Substitutions in a minibinder against an Ltp-like lipoprotein

The target is the putative host cell surface-exposed lipoprotein Ltp-like HTH region domain-containing protein, from the Terrabacteria group.

Target sequence: MKKSLIGMSLVATLMLAGCGTSSTSSPSDKAAEKSETPANNEAKQQDDGVSTEFKSALKKAESYATSMHMSKAGVFDQLTSEYGEKFPLEAAQYAIDNVKADWNANALEKAKSYQESMSMSKEAVRDQLTSEHGEKFTPEEAEYAIQNLGN

Starting binder sequence: SGAAQAAADAEQDDQIVTAIDITKNRLIELEKKFKETMAEIKKVEDRRERRRLRRAAKRAYRRDKRFHLAFIKRLKRQLKSLRRRMAARQ

The predicted pose of the binder on its target:
Amino acid sequence: MKKSLIGMSLVATLMLAGCGTSSTSSPSDKAAEKSETPANNEAKQQDDGVSTEFKSALKKAESYATSMHMSKAGVFDQLTSEYGEKFPLEAAQYAIDNVKADWNANALEKAKSYQESMSMSKEAVRDQLTSEHGEKFTPEEAEYAIQNLGN
Amino acid sequence: SGAAQAAADAEQDDQIVTAIDITKNRLIELEKKFKETMAEIKKVEDRRERRRLRRAAKRAYRRDKRFHLAFIKRLKRQLKSLRRRMAARQ
């Protein structure tokens, strides 16, 4: 199984999103409404500073997690896939960080569905739940599902 | 009974259609990953090891592809059955 590194370039990942380069411009334009400077800047309607695209990604994540009982990794894949929703990575990450889901329960529901619809053994279900080409649940979530199938 | 059942049927229809779409996407990703895996195996220097890895990769690919195709077929049968029951009801 090959692992992708998550950009372990320590120095590069430490770009100072903190206060370092905090944009000094946001309060500086308060006095002058010269309006042309940031063409789209003000257009972003802000409920809590969250873009419409991020909210859309979250809504889709909720549907995939709740209605389709997908794993967290599976939802992320579907949100970002060029054959799926095509959200930017940042929007998909926001969605995964904010979606409310019981991932153990999702694994159990998926396990029941496979067992019933495909007549699979518990071991085959476990394999499908964790497969990188399948549901992509964590081993712990798959174990929870397998332990609870007999109820 | 009538309105609640119609809403439940519509929800189920949507879920089955979505499951088919998700599974089709998984087939595409499986094909892409298989091609990448085969390209990496080509780089293995030891001929016996390379042959062993190729056989294993092909077996896993055929098994996973067969599973996804069978699952789509099952979902399509479920969808057809559901839509026939919905039509017969009203």

All structures and outcomes here are computed predictions, and none has been tested by experiment.

Is the I22V version predicted to be a better binder than the starting design? No, they are on par. On the binder's first helix, Ile22 rests against the target's Tyr64, Met68 and Met70. Valine is one carbon shorter and, in a shifted pose, keeps only Met70. The lost contacts carry no evident cost, perhaps because a branched, nonpolar side chain still occupies the site. The starting design remains the baseline, the best design so far, on which the next step builds.

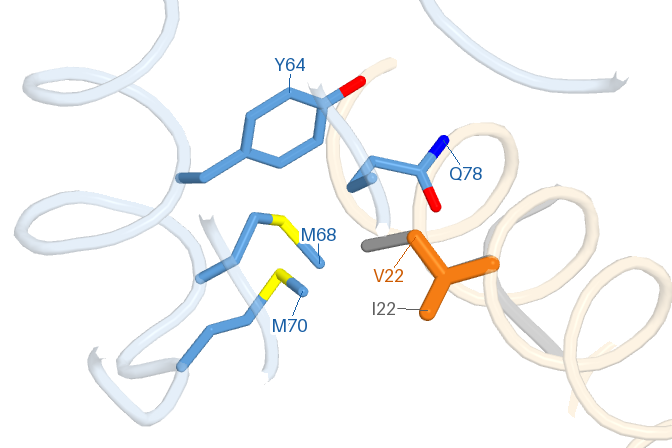
I22V, with the old side chain in gray, the new one in orange, and the target's Tyr64, Met68, Met70 and Gln78 in blue. Each close-up shows one of several predicted models, with close polar atoms joined by dashes; the description keeps to bonds found in a majority of the models.

Is the binder expected to bind better with A19E? Yes, better. Ala19, on the first helix, only grazes the target's Met68. With glutamate the pose adjusts, and the longer side chain lies against Met68 and forms a salt bridge with the target's Lys110. It also comes near the target's Glu135, a like charge, so the added packing and attraction presumably outweigh that repulsion. A19E joins the baseline.

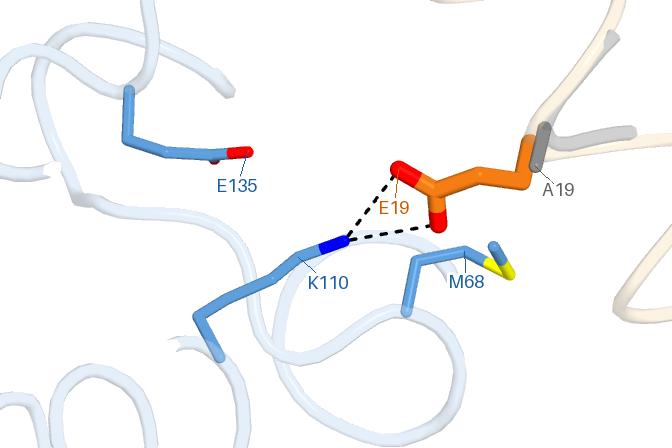
A19E beside the target's Met68, Lys110 and Glu135, with the old binder laid onto the new pose.

What is F67Y likely to do to binding? Likely diminish it, and by a lot. From the binder's second helix, Phe67 nestles among the target's Tyr114, Met118, Met120 and Gln128. Tyrosine adds just a hydroxyl, yet the binder moves and the ring retains only Met120. A reasonable inference is that this largely nonpolar site has little room for the extra atom, or cannot repay the cost of burying a polar group. Phe67 stays.

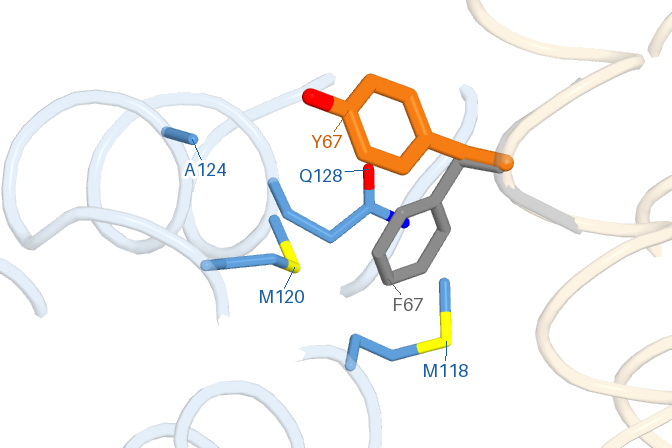
F67Y near the target's Met118, Met120, Ala124 and Gln128, with the old binder laid onto the new pose.

Would I28A be a step backward for this binder? No, the prediction is a step forward. Ile28 on the first helix leans on the target's Tyr83, and alanine still does so with a single methyl group. The pose changes, and the binder's Arg63 picks up a contact with the target's Met8. The smaller side chain may let the helix settle more comfortably beside the tyrosine ring, although the contacts alone do not establish this. I28A is carried forward with A19E.

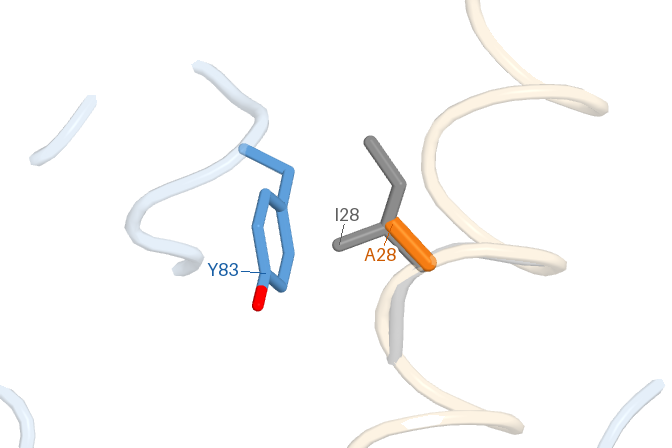
I28A next to the target's Tyr83, with the old binder laid onto the new pose.

Is the L30V/F67R version a better binder than the baseline? No, it is predicted to be a far poorer one. On the first helix, valine keeps the contact that Leu30 makes with the target's His133. Arginine at binder position 67 hydrogen-bonds to the target's Gln128 but gives up the ring's packing against Tyr114, Met118 and Met120. As the binder shifts, its Arg63 also leaves the target's Met8. The two substitutions cannot be separated here, but the loss resembles that with F67Y and fits a site that prefers a nonpolar ring. Neither is kept.

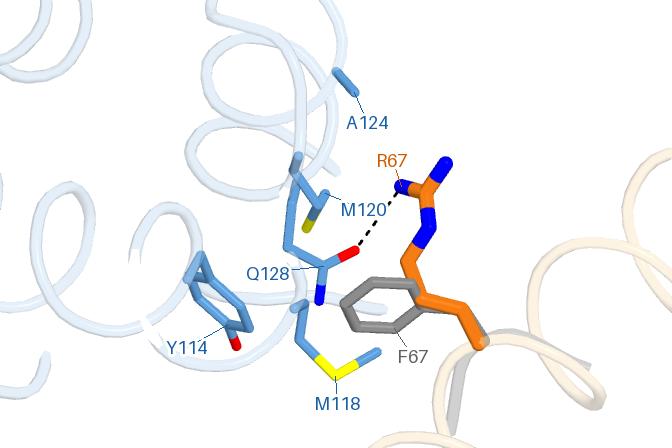
F67R among the target's Tyr114, Met118, Met120, Ala124 and Gln128.

Does the modelled binder bind better with K33M/F71M? No, worse. Methionine at position 33 of the first helix touches the target's His133, as lysine does. Methionine at position 71 of the second helix touches the target's Tyr114 and Met118, as phenylalanine does. In the altered pose, the binder's Asn25 gains a hydrogen bond to the target's Gln78, while its Arg63 loses the target's Met8. A flexible chain may cover the surface at position 71 less well than a flat ring, but either substitution could be responsible. The baseline is unchanged.

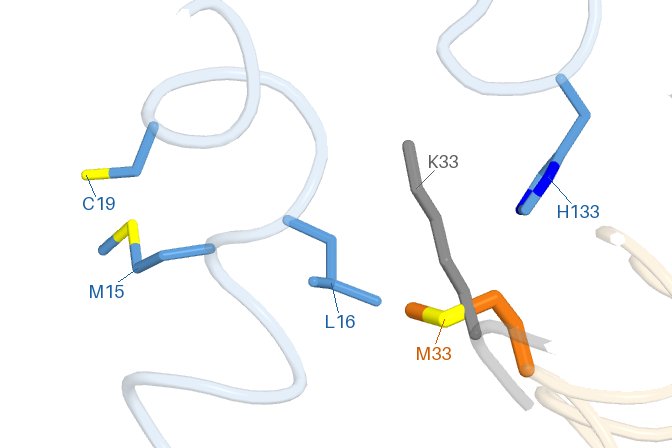
K33M with the target's Met15, Leu16, Cys19 and His133.

What is K33F/R74V likely to do to binding? Likely enhance it. The binder's Phe33 keeps the contact with the target's His133, now offering an aromatic ring to the histidine. On the second helix, Val74 stays against the target's Ser117 and Met118, though it cannot make arginine's hydrogen bond to the Ser117 backbone. The pose moves, and the binder's Arg63 parts from the target's Met8, so that contact seems dispensable. Both substitutions replace a long, charged side chain with a nonpolar one that may be cheaper to bury, but neither can be credited alone. Both enter the baseline.

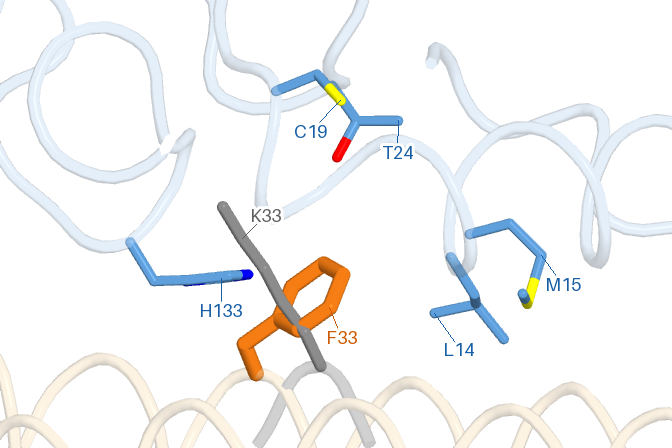
K33F with the target's Leu14, Met15, Cys19, Thr24 and His133.

Would N25L set this binder back? No, in the prediction it is more like standing still. In the baseline, Asn25 on the first helix hydrogen-bonds to the target's Gln78 and to the backbone of Tyr83, and also lies against that tyrosine. Leucine has no polar group for those bonds, but in a shifted pose it fits against the target's Gln78, Ser81 and Tyr83. Broader packing appears to make up for the lost hydrogen bonds. Asn25 remains.

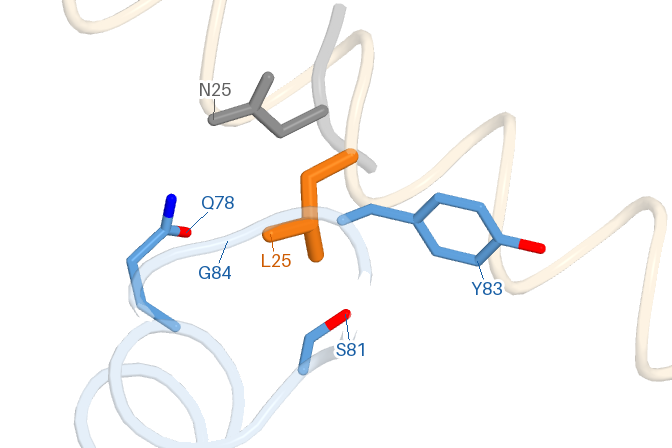
N25L beside the target's Gln78, Ser81, Tyr83 and Gly84.

Is the A70V version computed to be a better binder than the baseline? No, the two are level. Ala70 on the second helix just brushes the target's Met118, and the larger valine makes fuller contact with it. The binder also shifts, bringing its Thr37 against the target's Val11. These added contacts bring no clear benefit, a reminder that touching more of the target need not improve a design. Ala70 is retained.

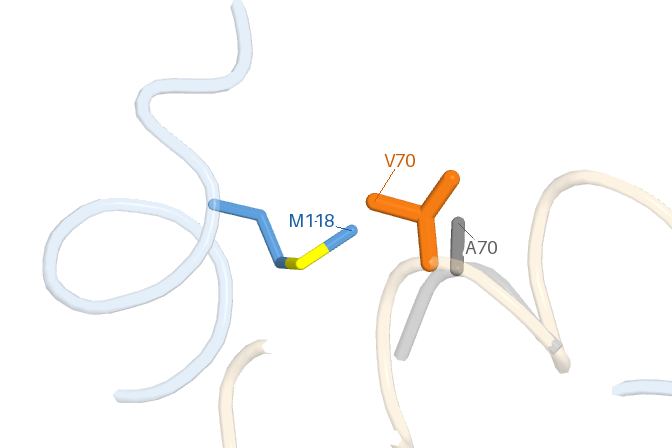
A70V next to the target's Met118.

Is the binder predicted to hold the target better with E19K/F71G? No, far worse. Lysine at binder position 19 still reaches the target's Met68, but reversing the charge removes the salt bridge to Lys110. Glycine at binder position 71 has no side chain, so it loses the target's Tyr114 and scarcely meets Met118; glycine also tends to destabilize helices. Elsewhere, the binder's Arg26 loses its hydrogen bond to the target's Gly134 and its packing against Glu135, and the binder's Val74 comes away from the target's Ser117. Each substitution plausibly does harm, in unknown proportions, and both are dropped.

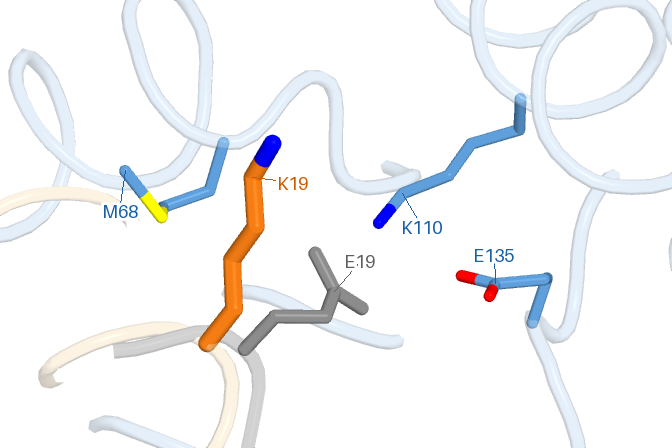
E19K with the target's Met68, Lys110 and Glu135.

What is I41L/S81R likely to do to binding? Likely nothing. Ile41 on the first helix sits against the target's Leu10, whereas leucine, the same size but differently branched, only skims the target's Leu14. At position 81 of the second helix, neither serine nor arginine has a lasting contact with the target. The result suggests that this contact with Leu10 contributes little. The baseline stands.

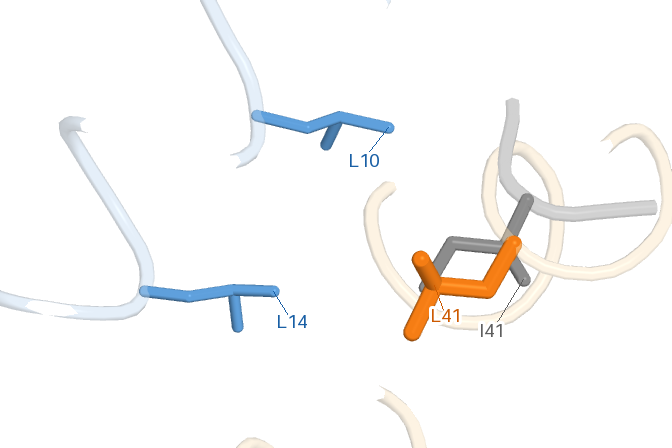
I41L near the target's Leu10 and Leu14.

Would R26M/A60V be a step backward? Yes, predicted binding worsens. Arg26 on the first helix hydrogen-bonds to the backbone of the target's Gly134, and lies along Glu135 while forming a salt bridge with it. Uncharged methionine merely rests against Gly134. On the second helix, Val60 reaches the target's Ala17, where alanine has no consistent partner, and the binder's Glu40 gains a contact with the target's Leu10. Losing arginine's polar interactions is the likelier cause of the decline, though this step does not isolate it. Neither substitution is adopted.

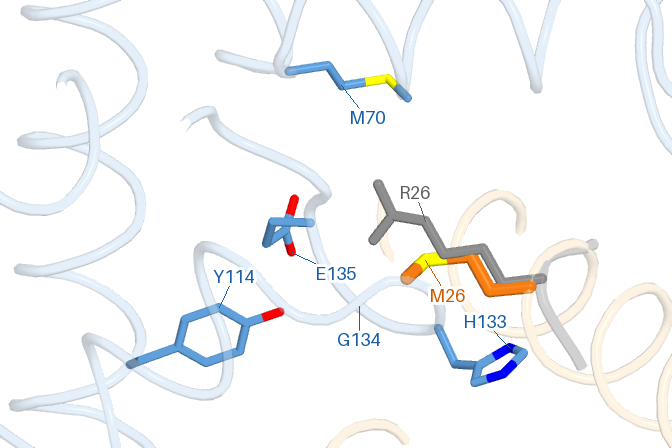
R26M among the target's Met70, Tyr114, His133, Gly134 and Glu135.

Does L53F make a better binder than the baseline? No, they are predicted to be on par. Leu53 on the second helix touches the target's Leu10 and Val11, while phenylalanine touches only Val11. This spot seems to accept either nonpolar side chain, with no reward for the larger one. Leu53 stays.

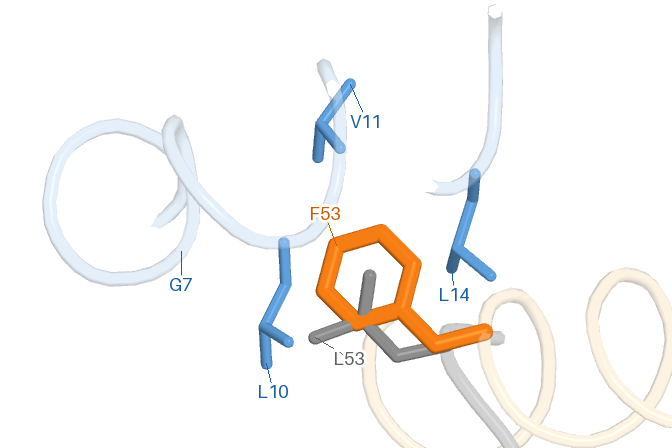
L53F beside the target's Gly7, Leu10, Val11 and Leu14.

Is binding expected to be better with A56F/F71Y? No, about the same. Both positions lie on the second helix. Ala56 makes no regular contact, and phenylalanine there extends to the target's Met8. The binder's Tyr71 preserves the packing of Phe71 against the target's Tyr114 and Met118. Unless the two effects cancel, position 71 tolerates the very hydroxyl that is so costly at position 67. The baseline keeps Ala56 and Phe71.

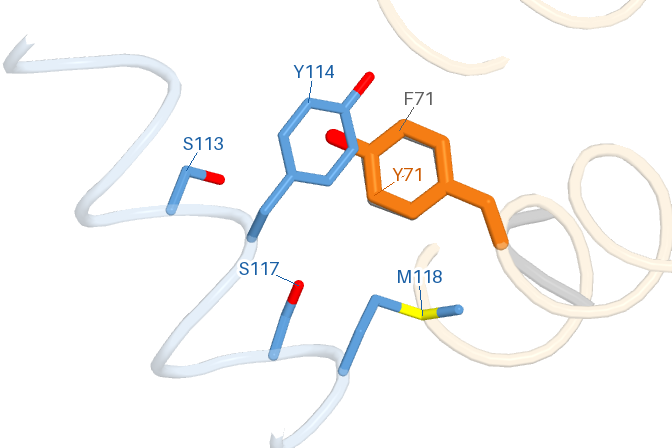
F71Y with the target's Ser113, Tyr114, Ser117 and Met118.

What effect is R52M likely to have on binding? Likely none. Arg52 on the second helix makes only glancing contact with the target's Val11, and methionine finds no steady partner. The pose shifts and the binder's Phe33 meets the target's Met15, without evident benefit. Position 52 appears peripheral, and Arg52 is kept.

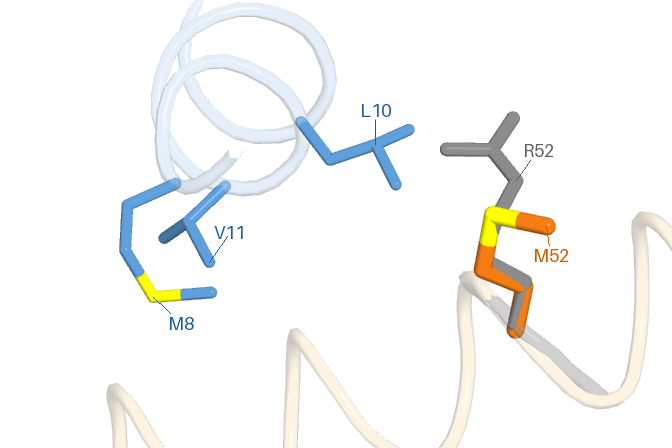
R52M near the target's Met8, Leu10 and Val11.

The best design of the series carries A19E/I28A/K33F/R74V. It is predicted to bind far better than the starting design, and its interface is modelled with confidence.

Its sequence: SGAAQAAADAEQDDQIVTEIDITKNRLAELEKFFKETMAEIKKVEDRRERRRLRRAAKRAYRRDKRFHLAFIKVLKRQLKSLRRRMAARQ

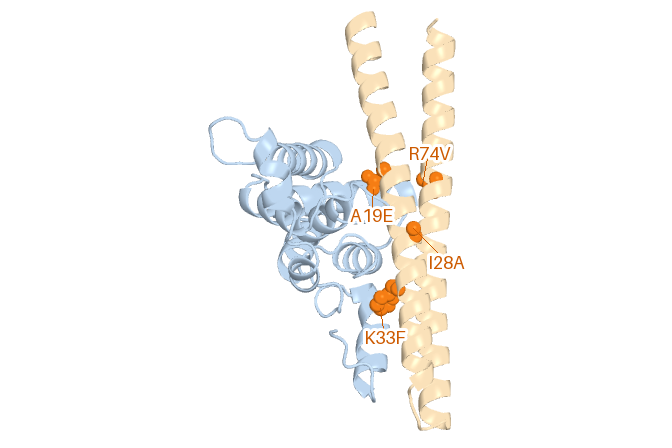
The whole final complex, with the target in pale blue, the binder in pale orange, and the side chains of A19E/I28A/K33F/R74V as orange spheres.

So what does this target want from a binder? On the second helix, the predictions favor aromatic rings against the target's surface around Tyr114 and Met118. The clearest case is phenylalanine at binder position 67. Position 71 appears to suit either phenylalanine or tyrosine, although that evidence comes from paired substitutions.

On the first helix, the predictions favor complementary charges: glutamate at position 19 for the target's Lys110, and probably arginine at position 26 for the target's Glu135 and the Gly134 backbone. They prefer a small alanine at position 28, beside the target's Tyr83. Phenylalanine at 33, against the target's His133, is favored together with valine at 74 on the second helix. Binder positions 22 and 25 are more forgiving, accepting valine and leucine respectively.

The predictions argue against a hydroxyl or a positive charge at position 67 and, less certainly, against removing the ring at 71, reversing the charge at 19 or neutralizing it at 26. They show little to gain from extra bulk at binder position 70, or from reworking the contacts with the target's Met8, Leu10 and Val11.